# Mutating a nanobody against a Streptomyces peptidoglycan-binding domain

The target is a peptidoglycan-binding domain-containing protein from Streptomyces.

Target sequence: MSAVLACGVAVSPSAGAAVRPTCNTTKAVSVTSGHSVTVPAYGSSKNSTCKLVLNRSTENPAVKALQRSLKNCEGYSYLDVDGFYGPQTYLAVEALQKKYKLDPDGIYGPNTRDSMKHYSSTLGCARL

Starting nanobody, numbered sequentially along the chain: QVQLQESGGGLVQAGGSLRLSCAASGTISNIYFMGWYRQAPGKERELVAGITTDGTTLYADSVKGRFTISRDNAKNTVYLQMNSLKPEDTAVYYCAVKNLEYEYRSDGETYWGQGTQVTVSS

Backbone model:
């Protein structure tokens, strides 16, 4: 009887907080035959589990998709579709989150994605 | 866990000034936003001012030109300079810190201070 205590314990990374990637592209998601909505997405796989937040950084096509949906589908008609997640976009997302009884943190993510209507150039507006 | 220490509230005459501060301590990773909300009796809590890590500022229309938000990133401290105060600025002011860390049913985490009373008398 041999007892081998070769324990190659990989040091687990400390319990770091989970942070979603920043959306940087868009994805067309089918919602009915022949029609799709355009949602923010990330990477070459177009993963729609991503985030958008207030910042002063660069023009972002994912932000344009969000702004188009907020403007055309959720009643924030004053928004410019300029691709910058600025103060007006933040306030619209915060107000939208209050409307849908979400935590009004001003962060676009999967919970807001699943609650809001998204723009379709062929159908108008639909939820996922 | 983030802990928030607020200071600077009090009673002031209309036209006067106050400076609020809020220091964040504890586990302070991925902080994206620091700022203030306020709530007057019988009203909803509303945004007053905020500032992001990259220096983007945000102000409620009712305070633009009178209030200035600033941040000391080394101290994880946010300041609100409130000038030309009006009786309608009377409220409890809450420090808010938002990070990009999400829980399963949220898109981020918001931490709140205990609140500091600001009273502006005419």
């Amino acid at each position: 009887m041999s007892a081998v205590l070769a324990c190659g314990v990989a040091v687990s990374p400390s319990a770091g907080a989970a942070v979603r990637p920043t959306c940087n592209t868009t994805k067309a998601v089918s919602v009915t035959s022949g029609h799709s909505v355009t949602v923010p997405a990330y990477g070459s796989s177009k993963n729609s589990t991503c985030k958008l937040v207030l910042n002063r950084s660069t023009e972002n096509p994912a932000v344009k998709a969000l702004q188009r949906s907020l403007k055309n589908c959720e009643g924030y008609s004053y928004l410019d579709v300029d691709g910058f997640y600025g103060p007006q976009t933040y306030l619209a997302v915060e107000a939208l989150q209050k409307k849908y009884k979400l935590d009004p943190d001003g962060i676009y993510g999967p919970n807001t994605r699943d609650s809001m209507k998204h723009y379709s150039s062929t159908l108008g507006c639909a939820r996922l | 866990q983030v802990q928030l220490q607020e200071s600077g509230g009090g009673l002031v005459q209309a036209g006067g000034s106050l400076r609020l501060s809020c220091a964040a301590s504890g586990t302070i990773s991925n902080i994206y936003f620091m700022g203030w909300y306020r709530q007057a009796p019988g009203k909803e809590r509303e945004l007053v001012a905020g500032i992001t890590t990259d220096g983007t500022t945000l102000y409620a229309d009712s305070v633009k030109g009178r209030f200035t938000i600033s941040r000391d990133n080394a101290k994880n401290t946010v300041y609100l300079q409130m000038n030309s105060l009006k009786p309608e600025d009377t409220a409890v002011y809450y420090c808010a810190v938002k990070n990009l860390e999400y829980e399963y049913r949220s898109d981020g985490e918001t931490y709140w201070g205990q609140g500091t009373q600001v009273t502006v008398s005419s």

All structures and binding effects here are computed, not measured.

1. The binder mutations L to I at position 58 and Y to G at position 102 make no predicted difference to complex formation, so the starting design remains the incumbent, the best so far. In CDR2, I58 keeps leucine's hydrophobic contacts with target L54, P87, Y90 and L91. In CDR3, G102 gives up tyrosine's contacts with target A18 and V19 but forms a backbone hydrogen bond to R20.

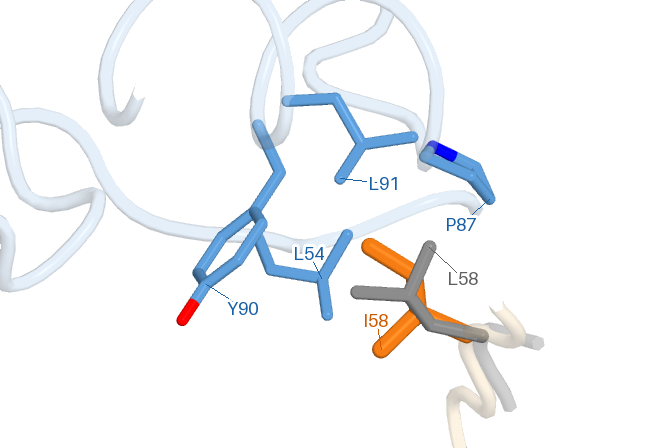
L to I at position 58 beside target L54, P87, Y90 and L91, with the old side chain gray, the new one orange and target residues blue. Throughout, dashed lines are the polar contacts of just the one model drawn; a bond that most other predictions lack is treated as absent in the text.

2. With L to F at position 100 and D to Q at position 107, both in CDR3, predicted binding suffers greatly, and no reliable complex emerges. L100 lies against target V19 and K51. D107 forms a salt bridge with target R20 and hydrogen bonds to the backbone of G109, N111 and T112. Neutral glutamine cannot keep that bridge, though the bulkier phenylalanine may share the blame.

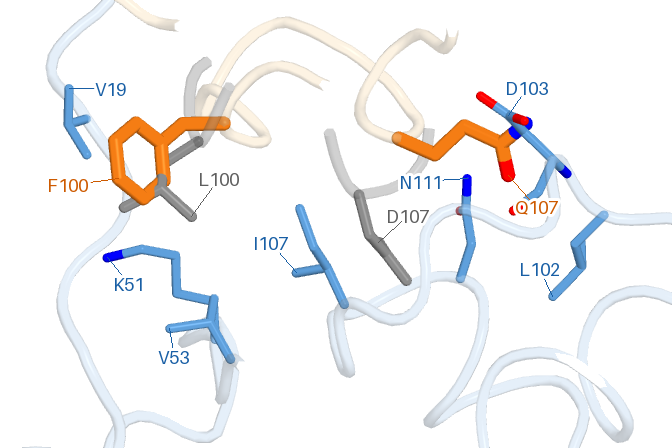
D to Q at position 107 and L to F at position 100, with target V19, K51, V53, I107 and N111.

3. Predicted affinity after F to I at position 33 is sharply reduced, and the binder cannot be placed with confidence. F33, in CDR1, only grazes target Y90, so its contacts do not explain the loss. Isoleucine's branch next to the backbone may disturb the loop.

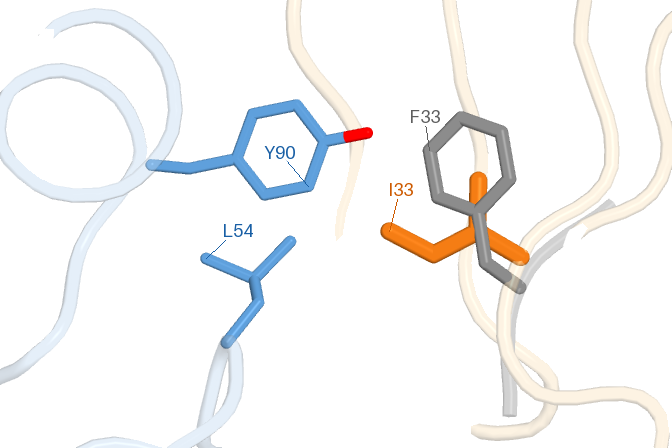
F to I at position 33, with target L54 and Y90.

4. When it comes to N to R at position 99 and S to L at position 106, modelled binding gets much worse, with no dependable docking. In CDR3, N99 brushes target I107, and the backbone of S106 hydrogen-bonds to target N111. Either larger side chain could crowd the loop.

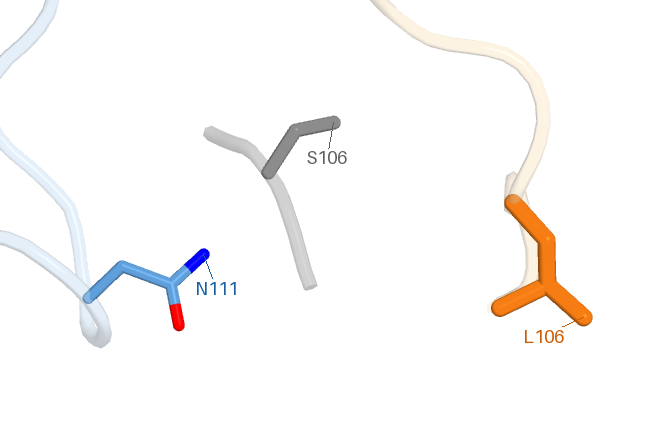
S to L at position 106, overlaid on the earlier pose, with target N111.

5. The binder with Y to P at position 102 and R to G at position 105 is expected to bind less avidly than the incumbent. Tyrosine lies along target A18, V19 and R20, whereas proline only skims R20. G105 gains a backbone hydrogen bond to target N111, but binder S106 loses its own, and binder N30 and L100 leave target V19. The two mutations' effects cannot be separated.

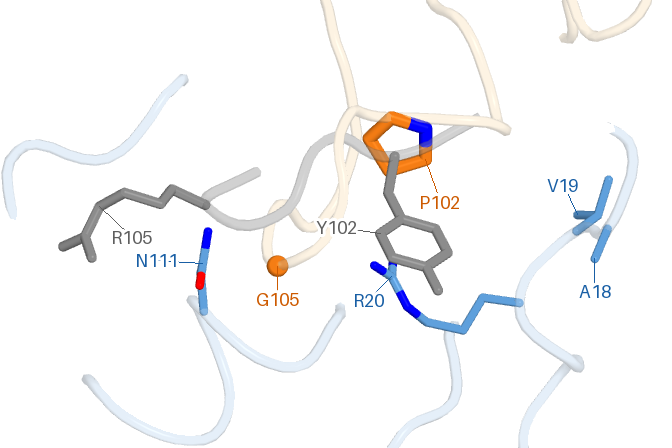
Y to P at position 102 and R to G at position 105, with target A18, V19, R20 and N111.

6. Y to L at position 102 sends predicted binding far down, leaving no trustworthy complex. Losing tyrosine's contacts with target A18 to R20 is an incomplete explanation, since the glycine variant does without most of them. Leucine itself may suit this part of the loop poorly.

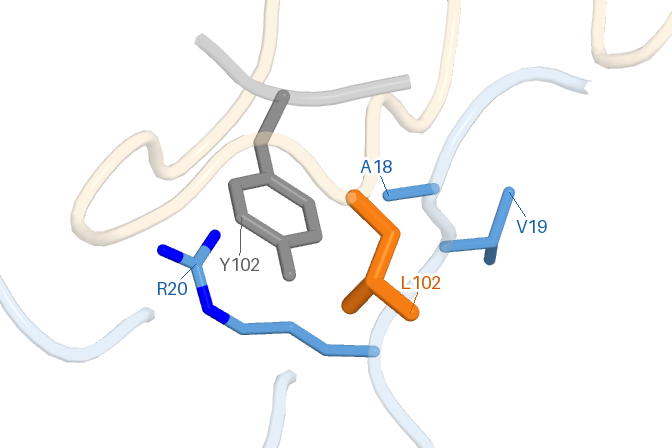
Y to L at position 102, overlaid on the earlier pose, with target A18, V19 and R20.

7. N to S at position 30 and L to S at position 100 bring a large predicted loss, and the binder's placement becomes uncertain. N30, in CDR1, and L100 both rest on target V19. Small, polar serines probably cover this hydrophobic residue poorly.

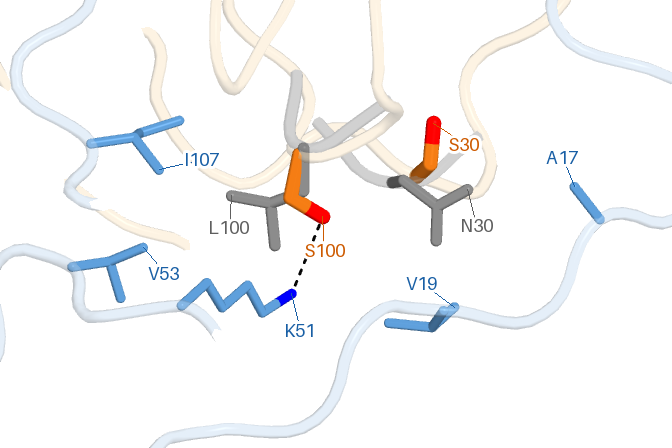
L to S at position 100 and N to S at position 30, with target A17, V19, K51, V53 and I107.

8. With Y to P at position 102 and E to T at position 109, predicted binding improves, and this variant becomes the incumbent. P102 settles against target A17. In CDR3, E109 has no steady contact, while T109 lightly touches target D103 and D105. Binder F33 and Y37 also gain packing against target Y90 and E94, respectively. Removing a negative charge near the aspartates may help, but neither mutation is tested alone, and the same proline appears in the predicted loss of variant 5.

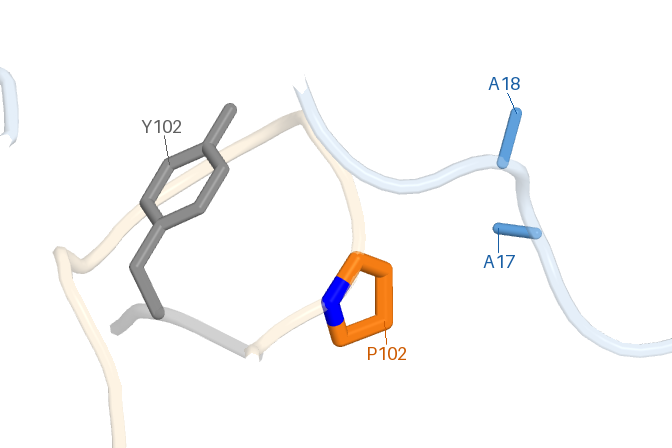
Y to P at position 102, with the old binder overlaid on the new pose, beside target A17 and A18.

9. Predicted affinity after S to G at position 106 is improved, and the mutation is carried forward. The incumbent's S106 backbone hydrogen-bonds to target R20. The G106 backbone bonds to target N111 instead, and binder P102 now meets R20. Glycine's small size and flexibility plausibly help CDR3 settle here, consistent with the poor showing of the variant carrying L106.

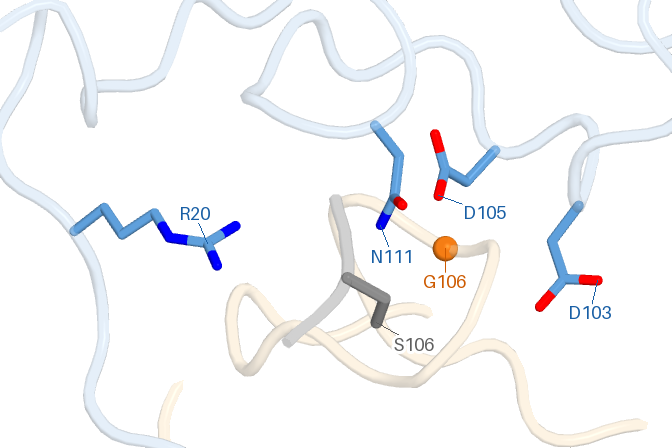
S to G at position 106, with target R20, D103, D105 and N111.

10. As for T to S at position 52 and E to I at position 101, modelled binding stays about where it was, and neither is kept. In CDR2, serine preserves threonine's contact with target L54, suggesting the methyl group is dispensable. In CDR3, isoleucine sits against target A17, which glutamate only brushes, without evident benefit.

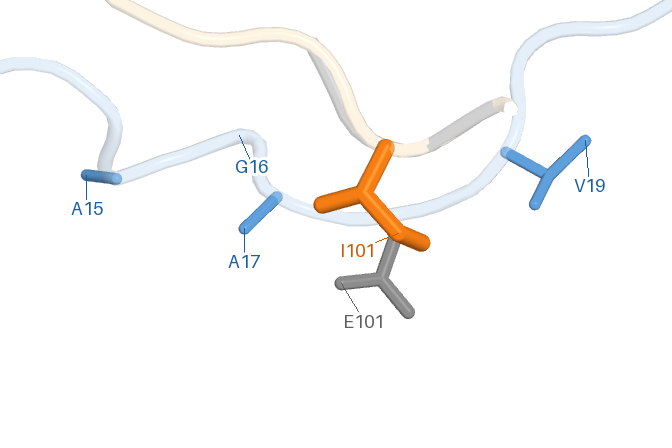
E to I at position 101, with target A15, G16, A17 and V19.

11. The binder with F to L at position 33 is expected to bind about as avidly as the incumbent, which stays. Leucine takes over phenylalanine's packing against target Y90, so a ring seems unnecessary. The contrast with isoleucine in variant 3 suggests that branching matters, although the background has also changed.

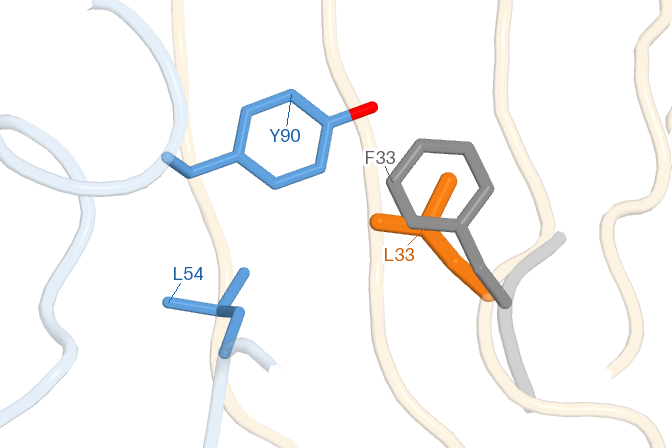
F to L at position 33, with target L54 and Y90.

12. G to A at position 55 and T to I at position 56, both in CDR2, move predicted binding up, and both enter the incumbent. A55 forms a backbone hydrogen bond to target R56, which glycine only grazes. I56 loses threonine's hydrogen bond to that arginine's backbone but extends its packing from target L54 and N55 to R56 and P87. Fuller hydrophobic coverage may explain the gain, though the credit cannot be divided.

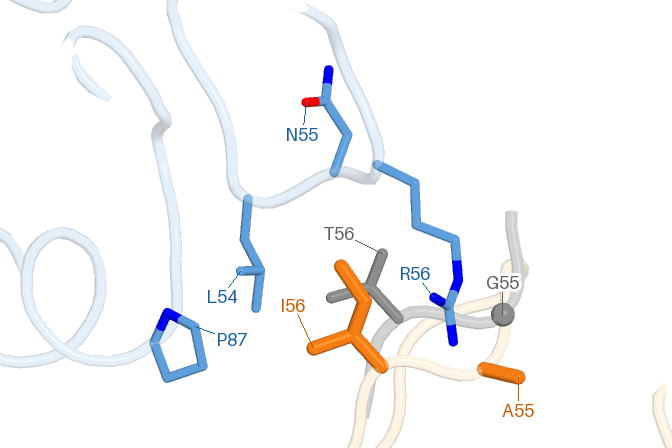
T to I at position 56 and G to A at position 55, with target L54, N55, R56 and P87.

13. E to Y at position 103 and R to E at position 105, both in CDR3, bring a predicted loss. Tyrosine removes a like-charge approach to target D103 but finds no steady contact. E105 loses arginine's hydrogen bonds to the backbone of target K101 and D103, and binder D107 loses its salt bridge to target R20. Glutamate probably suits this acidic neighbourhood less well than arginine.

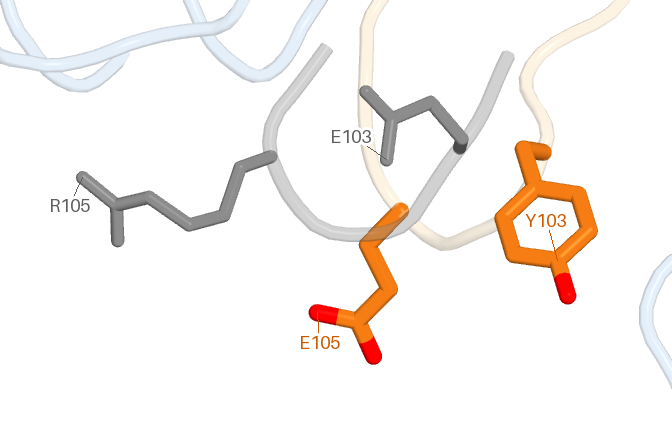
R to E at position 105 and E to Y at position 103, with the old binder overlaid on the new pose.

14. With N to I at position 30 and T to F at position 52, predicted binding suffers badly. I30 keeps only a slight touch on target V19. F52 reaches beyond target L54 to Y90, while binder Y37, in the framework, loses its hydrogen bond to Y90. The ring may be too large for a site that accepts threonine and serine.

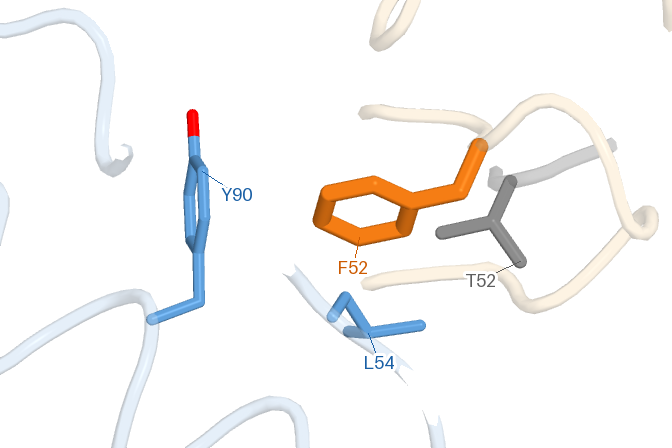
T to F at position 52, with target L54 and Y90.

15. Predicted affinity after N to W at position 30 and D to N at position 54 is reduced. Tryptophan adds target A18 to the V19 contact. In CDR2, however, N54 loses aspartate's hydrogen bonds and packing with target R56, and the bridge from binder D107 to target R20 disappears. Losing a negative charge beside R56 is one plausible cause.

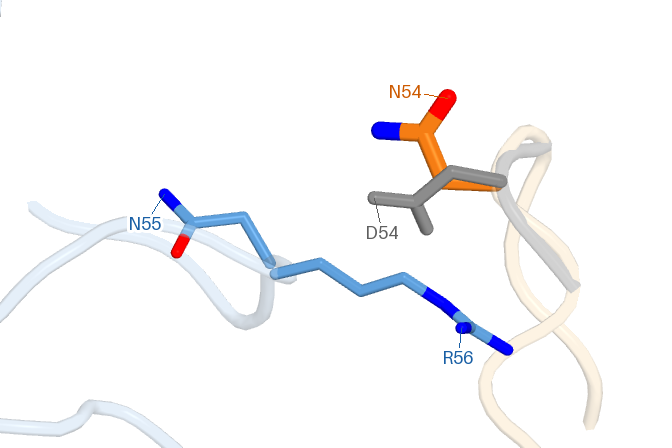
D to N at position 54, with target N55 and R56.

16. When it comes to Y to L at position 32 and D to G at position 107, modelled binding gets far worse, and no credible complex forms. Y32, in CDR1, lies against target V53 and I107 and hydrogen-bonds to the backbone of D105. Leucine lacks its hydroxyl, and glycine removes the carboxylate that pairs with target R20. Either loss could be serious.

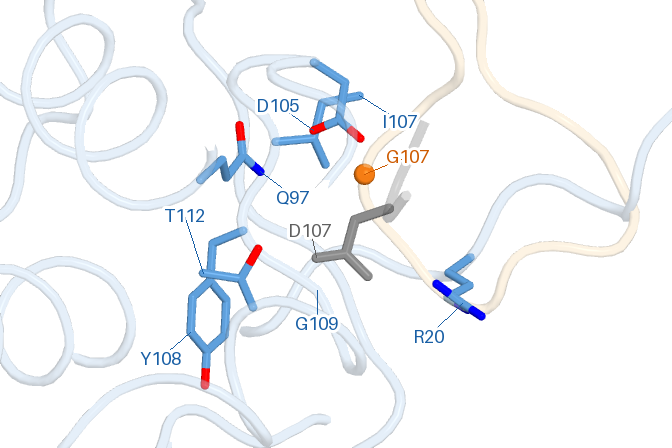
D to G at position 107, overlaid on the earlier pose, with target R20, D105, I107, Y108, G109 and T112.

17. The binder with Y to E at position 104 is expected to bind about as avidly as the incumbent, and the mutation is not kept. Both side chains at this CDR3 position only skim target N111, which probably explains why such different chemistry is tolerated.

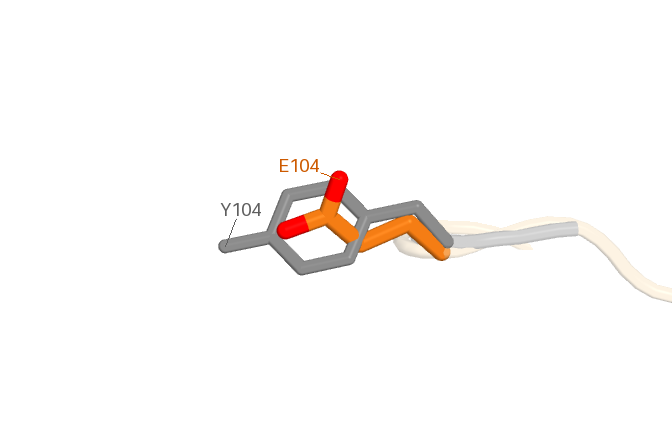
Y to E at position 104.

18. Y to M at position 104 and D to N at position 107 send predicted binding far down. The binder shifts on the target, M104 has no steady contact, and N107 merely brushes target D103 and N111, losing aspartate's salt bridge and hydrogen bonds. Because position 104 tolerates glutamate, the likelier cause is the lost charge at 107, where asparagine keeps nearly the same shape.

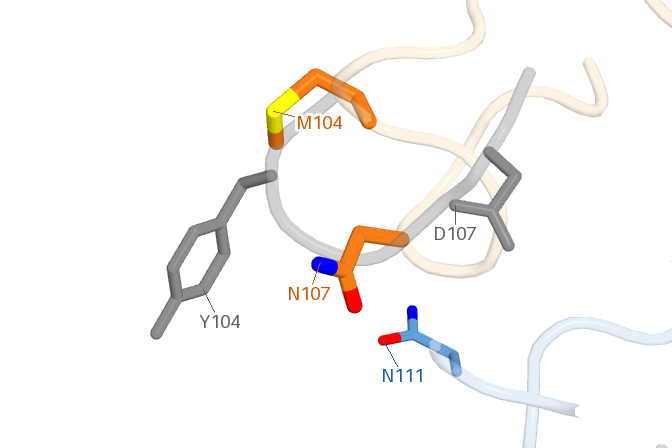
D to N at position 107 and Y to M at position 104, with the old binder overlaid on the new pose, beside target N111.

The best design overall is variant 12, predicted to bind far better than the start, with a confidently modelled interface. It carries G to A at position 55, T to I at 56, Y to P at 102, S to G at 106 and E to T at 109.

Final sequence: QVQLQESGGGLVQAGGSLRLSCAASGTISNIYFMGWYRQAPGKERELVAGITTDAITLYADSVKGRFTISRDNAKNTVYLQMNSLKPEDTAVYYCAVKNLEPEYRGDGTTYWGQGTQVTVSS

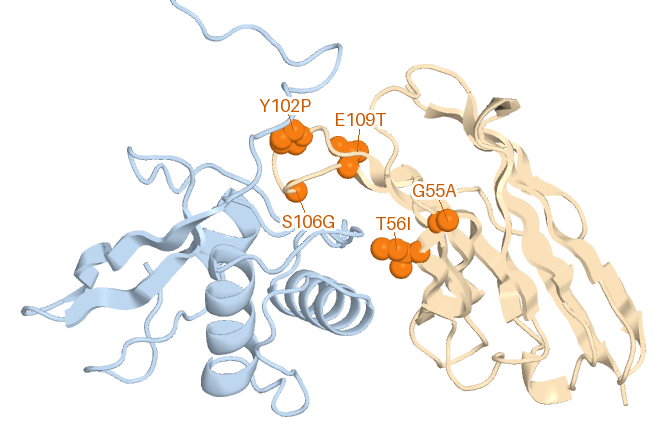
The final complex, with the target pale blue, the binder pale orange and side chains that differ from the start as orange spheres.

The predictions favor a binder with aspartate at 107, pairing with target R20 and hydrogen-bonding to the backbone of G109, N111 and T112. Every variant replacing it fares far worse, though each carries a second mutation. Nearby, they favor glycine at 106, arginine at 105, and proline at 102 together with threonine at 109. Binder Y37 and K98 supply polar partners for target Y90 and E94, while Y32 and L100 cover the hydrophobic surface around target V19, V53 and I107.

In CDR2, the predictions favor aspartate at 54 and alanine at 55 beside target R56, aliphatic side chains at 56 and 58 around target P87, and a small residue at 52. Position 33 accepts phenylalanine or leucine, and 104 accepts tyrosine or glutamate. The clearest mutations to avoid are isoleucine at 33 and leucine at 102, each tested alone in the starting design. Paired mutations also caution against bulk at 52 or 106, replacing N30 or L100, and removing the charge at 54 or 107.